# Side-chain recognition at an antibody interface with a MoaD/ThiS family protein

This site on a MoaD/ThiS family protein from Chloroflexota posed a problem of mixed chemistry. Lysines and arginines lay among acidic groups, exposed tyrosines and glycine-containing loops, so a binder had to accommodate both signs of charge while fitting rings and bare backbone.

Target sequence: MVSVTVEVYGTLRLRTKRKYIYVEIPEVSDRKDLAFALSKVCPDLVGIAINSDATDFNDTYSINLNGLTFLDNDSFRVMSGDSIILLSNQAGG

Starting antibody Fv: VH: QVQLVQSGAEVKKPGASVKVSCKASGYTSSIRKIHWVRQAPGQRLEWMGWIRYKYGNTKYSQKFQGRVTITRDTSASTAYMELSSLRSEDTAVYYCAGESVSSPTGSTLDYWGQGTLVTVSS VL: DIQMTQSPSTLSASVGDRVTITCRASQSISNFLAWYQQKPGKAPKLLIYDATKLQSGVPSRFSGSGSGTEFTLTISSLQPDDFATYYCQQSLDTPLTFGQGTKVEIK

This is the structural model for those sequences.
Amino acid sequence: MVSVTVEVYGTLRLRTKRKYIYVEIPEVSDRKDLAFALSKVCPDLVGIAINSDATDFNDTYSINLNGLTFLDNDSFRVMSGDSIILLSNQAGG
Amino acid sequence: QVQLVQSGAEVKKPGASVKVSCKASGYTSSIRKIHWVRQAPGQRLEWMGWIRYKYGNTKYSQKFQGRVTITRDTSASTAYMELSSLRSEDTAVYYCAGESVSSPTGSTLDYWGQGTLVTVSS
Amino acid sequence: DIQMTQSPSTLSASVGDRVTITCRASQSISNFLAWYQQKPGKAPKLLIYDATKLQSGVPSRFSGSGSGTEFTLTISSLQPDDFATYYCQQSLDTPLTFGQGTKVEIK
Repeated sequence: MVSVTVEVYGTLRLRTKRKYIYVEIPEVSDRKDLAFALSKVCPDLVGIAINSDATDFNDTYSINLNGLTFLDNDSFRVMSGDSIILLSNQAGG
Repeated sequence: QVQLVQSGAEVKKPGASVKVSCKASGYTSSIRKIHWVRQAPGQRLEWMGWIRYKYGNTKYSQKFQGRVTITRDTSASTAYMELSSLRSEDTAVYYCAGESVSSPTGSTLDYWGQGTLVTVSS
Repeated sequence: DIQMTQSPSTLSASVGDRVTITCRASQSISNFLAWYQQKPGKAPKLLIYDATKLQSGVPSRFSGSGSGTEFTLTISSLQPDDFATYYCQQSLDTPLTFGQGTKVEIK
């Protein structure tokens, strides 16, 4: 398990009152591992960025690792202190 | 326990460029982003852009897009801001400011450099 | 862009006075609001973050309140060291934007 920071933007900041959410996930994870872990530490995202059953992110959101790589359905590797950027496909900013 | 020390004042002619440095010391791993903010005489603070210290990616204010370049040298613990095609309106004090990793809201400019006066005159 | 408007622009006060400065955002910014103090020739200094939280090392006579679009910085008993210009700043979205400032002057 490593600690990563999920960064939220736009209306997610207003809903969560946070820009950064710390979450622990396996060093080798997929999107579902991340969604589940994030739903436990920040339930406010469920029904918005995370689907209602907390199994995945809604397809209206994109996930980017460290501002460099968009994450798809494949497994990905994270290191402690990495950033996961959670962006609405419909909102800029 | 973070200190930001900037390069000295500069006098430039219109059309020139200026590059201001910002050296960080102390607990520099606590810096998430370095922001650049300027203040013209008697005016409010104006945000220019940021760089993510760890990864080097940037965001620029649209007002300065195309004229500003923010970079960093991690081995020297130094960020740089370069502003090109200088005009008299660019006369200002230029600040670097550090955003800390420690706040979950990440909302603030926790550490400030001393400022660098850039004067643009013919 | 999110516009930040401060009032008053200038405030004359005496040592010991209670000072109140207000800041209005053009749209809701929740609690993403900071207050800074700036003295002539010096960099700004962070006083309050998250609208209400006191930065380490800042005297307890400073306090912040508000949420959404309306925010207040209060100095409960003005001291000689507090004569300065104060700025609010929204940190919700880029570009980060600052109020025009409130200069607190000696009466």

All structures were modeled, so every effect on binding described here is a prediction, not a measurement. Numbering is sequential along each chain. Antibody residues are labeled heavy or light, and all others belong to the target. Each variant was built on, and compared with, the baseline, the best design up to that point.

1. Heavy S107Q replaced a CDR-H3 serine that grazed target Lys19. The variant ranked far worse and could not be placed reliably on the target. The longer, neutral side chain may have fitted poorly here.

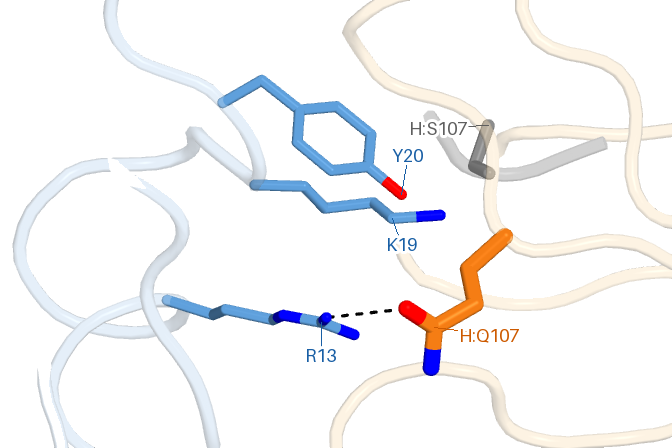
Heavy S107Q near target Arg13, Lys19 and Tyr20, with the old side chain gray, the new one orange and target residues blue. Here and below, any dashes link polar atoms that lie close in one sampled model; the description keeps to bonds found in a majority of the models.

2. Heavy S107D + light S30Y + L92V changed that serine again, a CDR-L1 serine brushing Leu14 and Lys17, and a CDR-L3 leucine that lay against Arg13 and Leu14 with a backbone hydrogen bond to Arg13. The predicted effect was strongly positive, and all three mutations entered the baseline. In a shifted pose, heavy Asp107 formed a salt bridge with Arg13, despite nearby Glu7. Light Tyr30 rested against Lys17, while light Val92 contacted Gly10 and Leu14 and bonded backbone to backbone with Gly10. Charge pairing and closer fit plausibly helped, but no mutation could be credited alone.

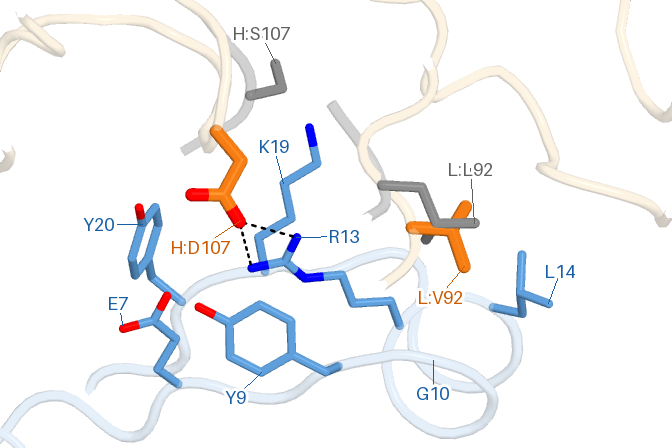
Light L92V and heavy S107D with target Glu7, Gly10, Arg13 and Leu14.

3. Heavy W50H + E99W + light D50Q altered a tryptophan hydrogen-bonded to Tyr9, a glutamate hydrogen-bonded to Tyr20 and an aspartate at the edge of Lys19. This variant came out far behind in the prediction, with no dependable binding geometry. Removing two acids facing a lysine- and arginine-rich surface may have mattered, as may the changes in bulk.

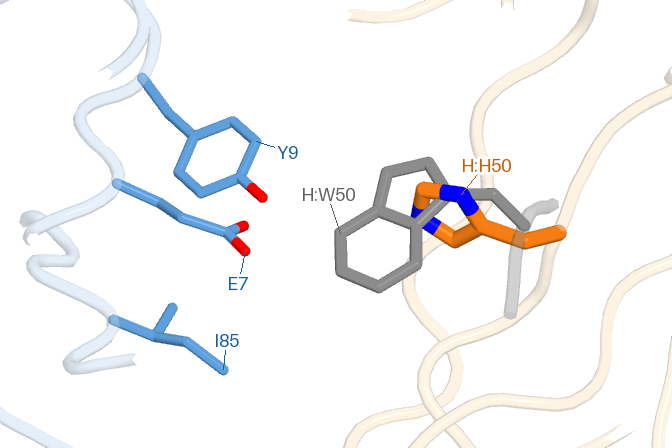
Heavy W50H beside target Glu7, Tyr9 and Ile85.

4. Heavy Y55G + T105I + light Q27H replaced a tyrosine that touched Gly81 and bonded to its backbone, a threonine hydrogen-bonded to Lys19 and a glutamine skimming Leu14. The predicted effect was strongly negative, and the pose was uncertain. Two bonding hydroxyls disappeared together, a possible but unisolated cause.

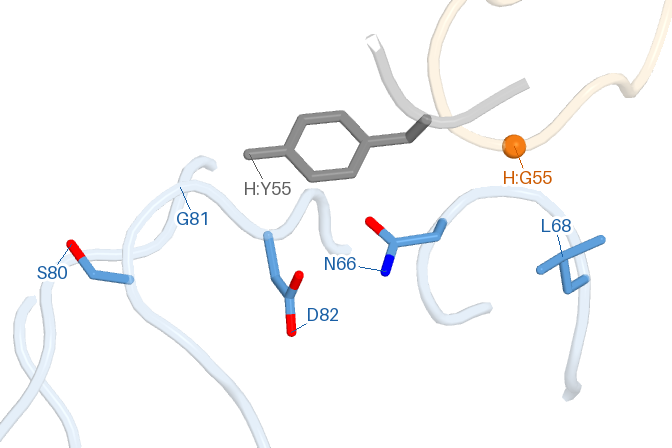
Heavy Y55G near target Asn66, Gly81 and Asp82.

5. Heavy N57G removed a CDR-H2 side chain lying against Asn66 and Gly67. The variant ranked better and became the baseline. Glycine made only glancing contact with that loop, while heavy Tyr55 gained a hydrogen bond to Asp82. Heavy Trp50 traded its hydrogen bond to Tyr9 for packing, and heavy Lys33 lost both a salt bridge to Glu7 and an unfavorable proximity to Arg13. Extra room or backbone freedom probably let CDR-H2 settle.

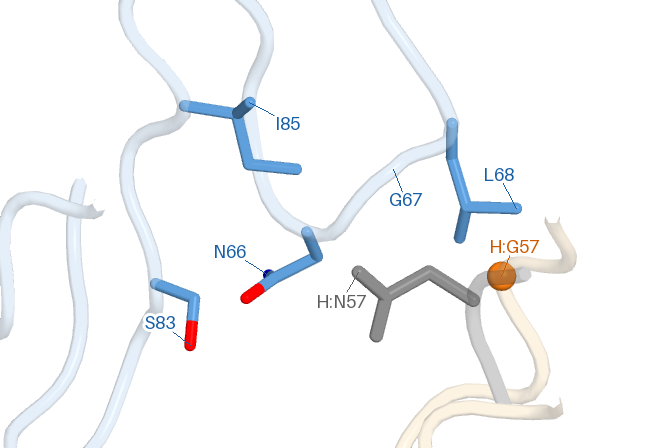
Heavy N57G beside target Asn66, Gly67 and Leu68.

6. Heavy R32W exchanged a CDR-H1 arginine that leaned on Tyr20 and hydrogen-bonded to Tyr22. It came out behind in the prediction. Tryptophan covered Thr5, Tyr20 and Ser83 but lacked the Tyr22 bond, and heavy Arg52 lost its salt bridge to Glu7. Broader coverage apparently did not repay these polar losses.

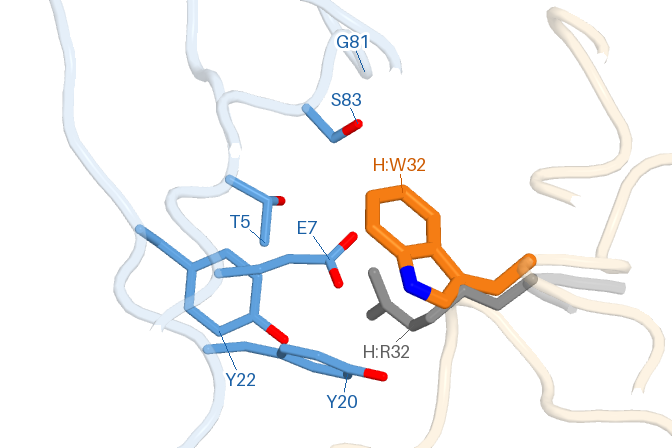
Heavy R32W among target Thr5, Tyr20, Tyr22 and Ser83.

7. Light S91D changed a serine that hydrogen-bonded to Lys19 and, through its backbone, to Arg13. The predicted effect was essentially neutral, and the baseline stood. Aspartate kept the Arg13 bond and formed a salt bridge with Lys19, but heavy Gly106 lost its bond to that lysine. The acid seemingly redistributed contacts around an already well-served charge.

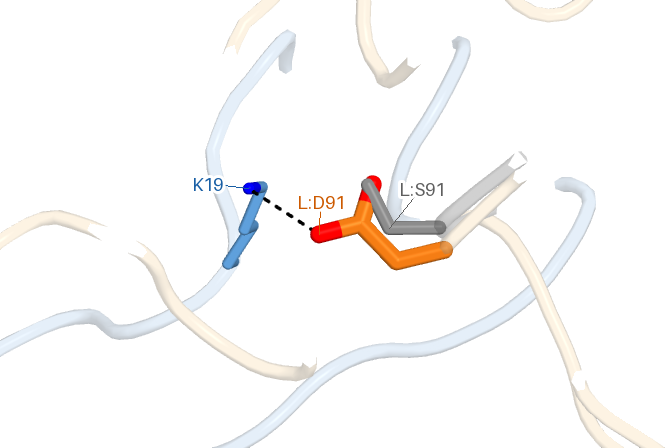
Light S91D beside target Lys19.

8. Light F32Y added a hydroxyl to a ring nestled against Arg13, Lys17 and Lys19. The variant ranked worse. Tyrosine kept those contacts and bonded to the Lys17 backbone, but heavy Arg52 lost contact with Ile85 and heavy Trp50 exchanged packing against Tyr9 for a hydrogen bond. The hydroxyl may have nudged the wider interface out of position.

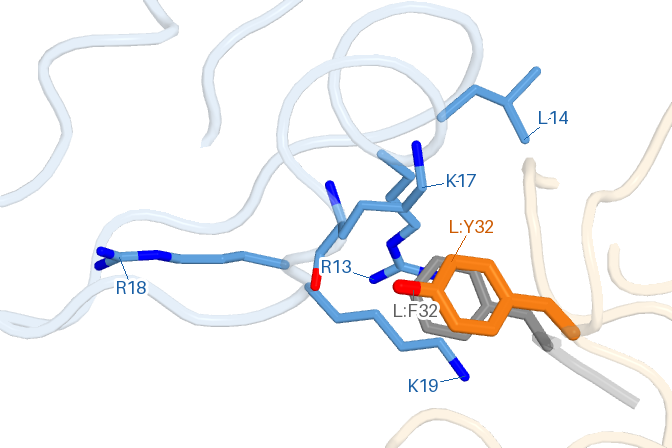
Light F32Y among target Arg13, Lys17 and Lys19.

9. Heavy Y55L replaced the tyrosine that now touched Asn66 and hydrogen-bonded to Asp82. The predicted effect was negative. Leucine still met Asn66, and heavy Gly57 gained a backbone bond there, but the link to Asp82 vanished. This position appeared to need a hydrogen-bond donor with reach.

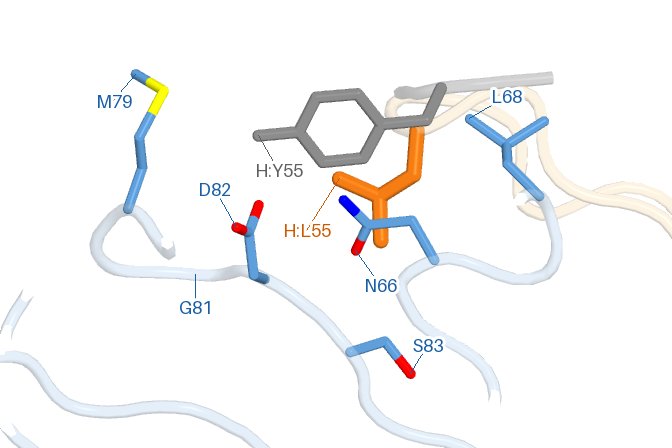
Heavy Y55L near target Asn66 and Asp82.

10. Light S28T added a methyl group to a CDR-L1 serine in faint contact with Leu14. The variant fell far behind in the prediction. Threonine touched Leu14 just as lightly, so the contacts left the drop unexplained.

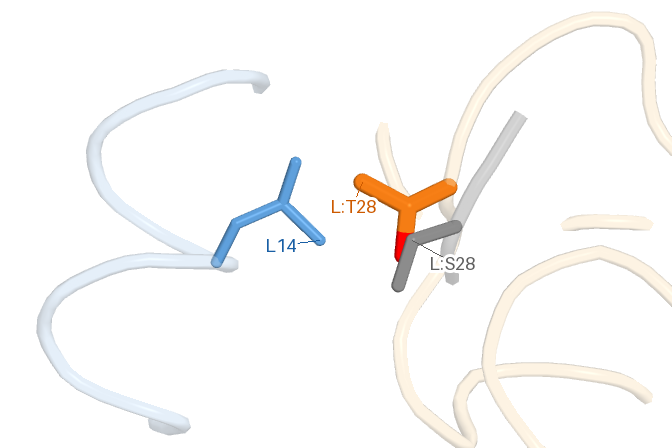
Light S28T beside target Leu14.

11. Heavy G57H introduced a ring where glycine skirted Asn66, Gly67 and Leu68. It ranked worse. Histidine pressed against Gly67, heavy Arg52 lost contact with Ile85, and heavy Lys33 again approached the like charge of Arg13. Both asparagine and histidine thus trailed glycine, suggesting that this spot favored a bare backbone.

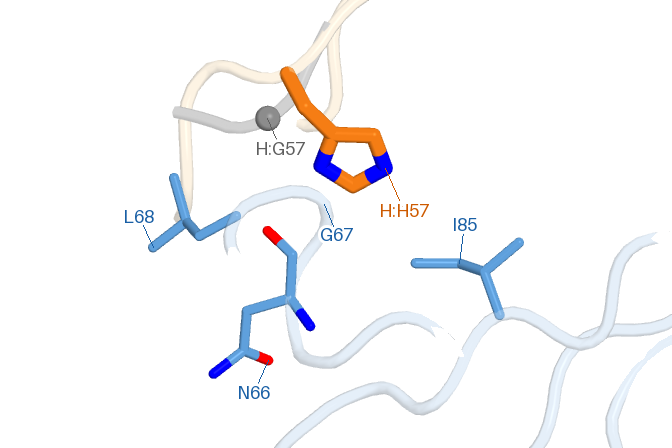
Heavy G57H beside target Asn66, Gly67 and Leu68.

12. Light S28Q lengthened the serine at the fringe of Leu14. The predicted effect was strongly negative. Glutamine made fuller contact with Leu14, while heavy Trp50 lost its packing against Tyr9 and heavy Thr105 its bond to Lys19. Together with the threonine result, this hinted that the loop depended on a small residue, though the mechanism remained unclear.

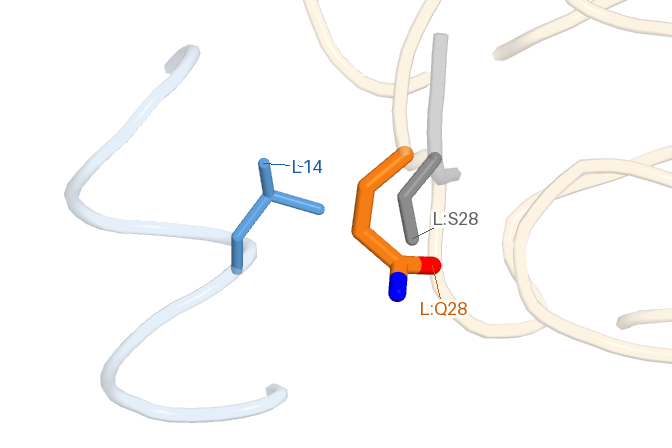
Light S28Q beside target Leu14.

13. Heavy Y55D + G106D + light Y30F changed the tyrosine contacting Asn66 and Asp82, a glycine whose backbone bonded to Lys19, and the tyrosine resting on Lys17. The variant ranked far worse, and modeling yielded no trustworthy arrangement. An acid facing Asp82 may have been repelled, although either accompanying mutation could also have been responsible.

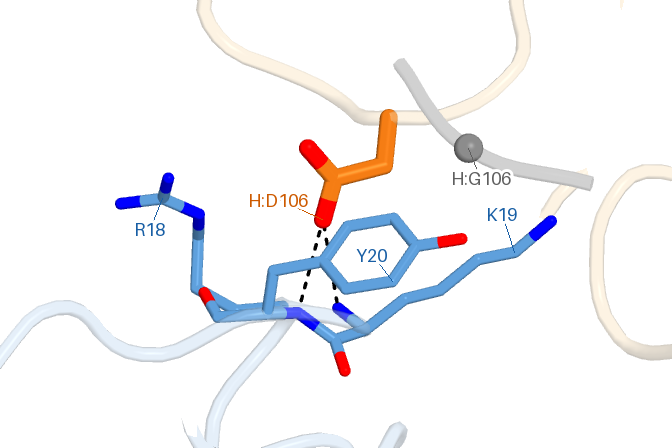
Heavy G106D near target Arg18, Lys19 and Tyr20.

14. Heavy Y55R placed a cation where tyrosine touched Asn66 and hydrogen-bonded to Asp82. It came out ahead in the prediction and became the baseline. Arginine preserved the Asn66 contact, formed a salt bridge with Asp82 and bonded to the Ser80 backbone. Its long, charged donor probably complemented this loop better than tyrosine and supplied what leucine had lacked.

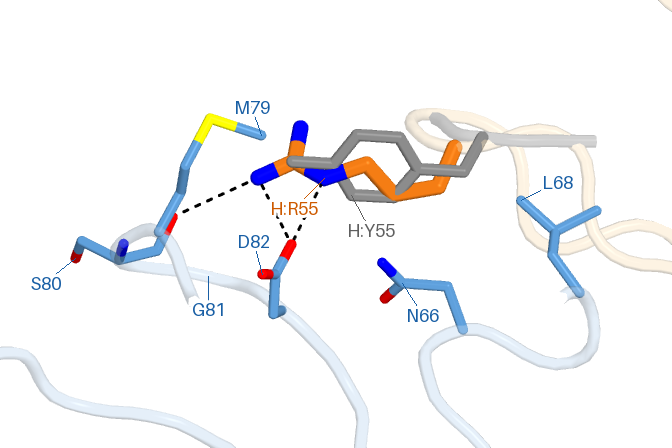
Heavy Y55R with target Asn66, Ser80 and Asp82.

15. Light V92F enlarged the valine that fitted against Gly10 and Leu14 and shared a backbone hydrogen bond with Gly10. The predicted effect was strongly negative, with no well-defined complex. So close an approach between backbones probably left too little room for a ring.

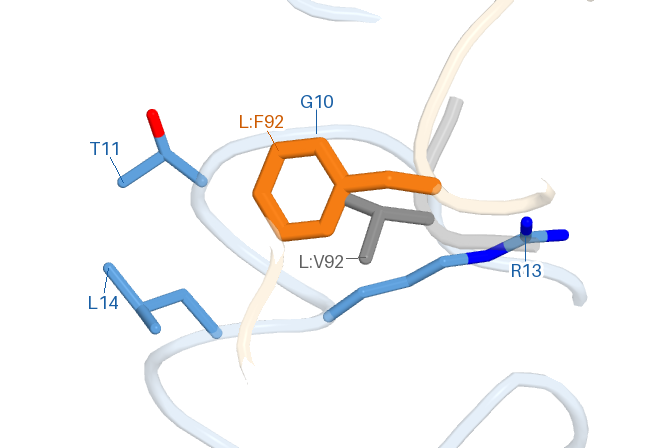
Light V92F near target Gly10, Arg13 and Leu14.

16. Heavy K33Y + R55T + G106Q replaced a lysine hydrogen-bonded to Tyr9 and Tyr20, the arginine contacting Asn66, Ser80 and Asp82, and the glycine bonded to Lys19. The variant ranked far worse. Heavy Tyr33 bonded to Glu7 instead, and heavy Thr55 engaged only Asn66. Heavy Gln106 kept the backbone bond and lay against Lys19 and Tyr20, but heavy Thr105 lost its Lys19 bond. The lost polar links likely outweighed the added contact, though the mutations could not be separated.

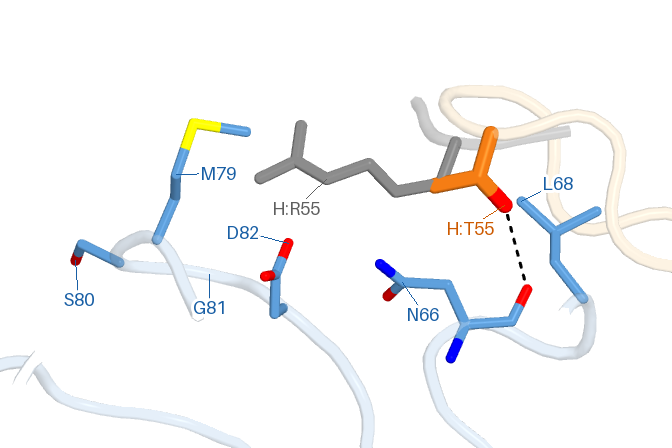
Heavy R55T near target Asn66, Ser80 and Asp82.

The best design overall was variant 14, carrying heavy Y55R + N57G + S107D and light S30Y + L92V. It ranked far better than the start in predicted binding, and its interface was modeled with confidence.

Final sequence: VH: QVQLVQSGAEVKKPGASVKVSCKASGYTSSIRKIHWVRQAPGQRLEWMGWIRYKRGGTKYSQKFQGRVTITRDTSASTAYMELSSLRSEDTAVYYCAGESVSSPTGDTLDYWGQGTLVTVSS VL: DIQMTQSPSTLSASVGDRVTITCRASQSIYNFLAWYQQKPGKAPKLLIYDATKLQSGVPSRFSGSGSGTEFTLTISSLQPDDFATYYCQQSVDTPLTFGQGTKVEIK

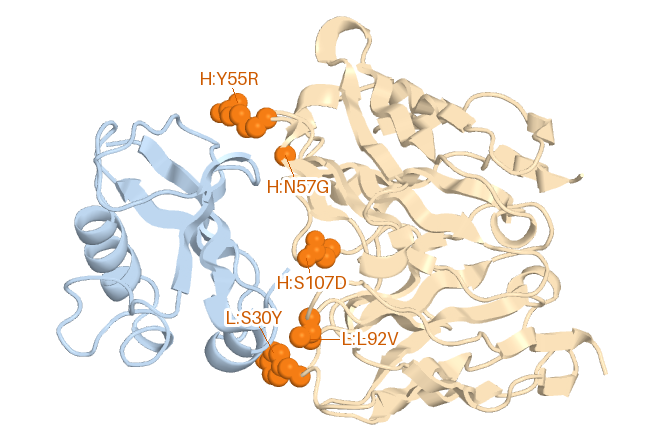
The final complex, with the target pale blue, the binder pale orange and side chains that differ from the start as orange spheres.

For this target, the predictions favored well-placed charges: heavy Arg55 opposite Asp82, supported by a single mutation, along with heavy Arg52 at Glu7, heavy Asp107 at Arg13 and light Asp50 at Lys19. Heavy Thr105, heavy Gly106 and light Ser91 also bonded to Lys19, and another acid there brought no predicted gain. The target's tyrosines took polar partners in heavy Arg32, Lys33 and Glu99, with heavy Trp50 against Tyr9. Light Tyr30 and Phe32 laid rings along the basic side chains.

Elsewhere the predictions favored small residues: glycine at heavy 57, serine at light 28 and compact valine at light 92. They disfavored added bulk at those positions, glutamine at heavy 107, a hydroxyl on light Phe32, and trading the polar reach of heavy 32 or 55 for hydrophobic surface.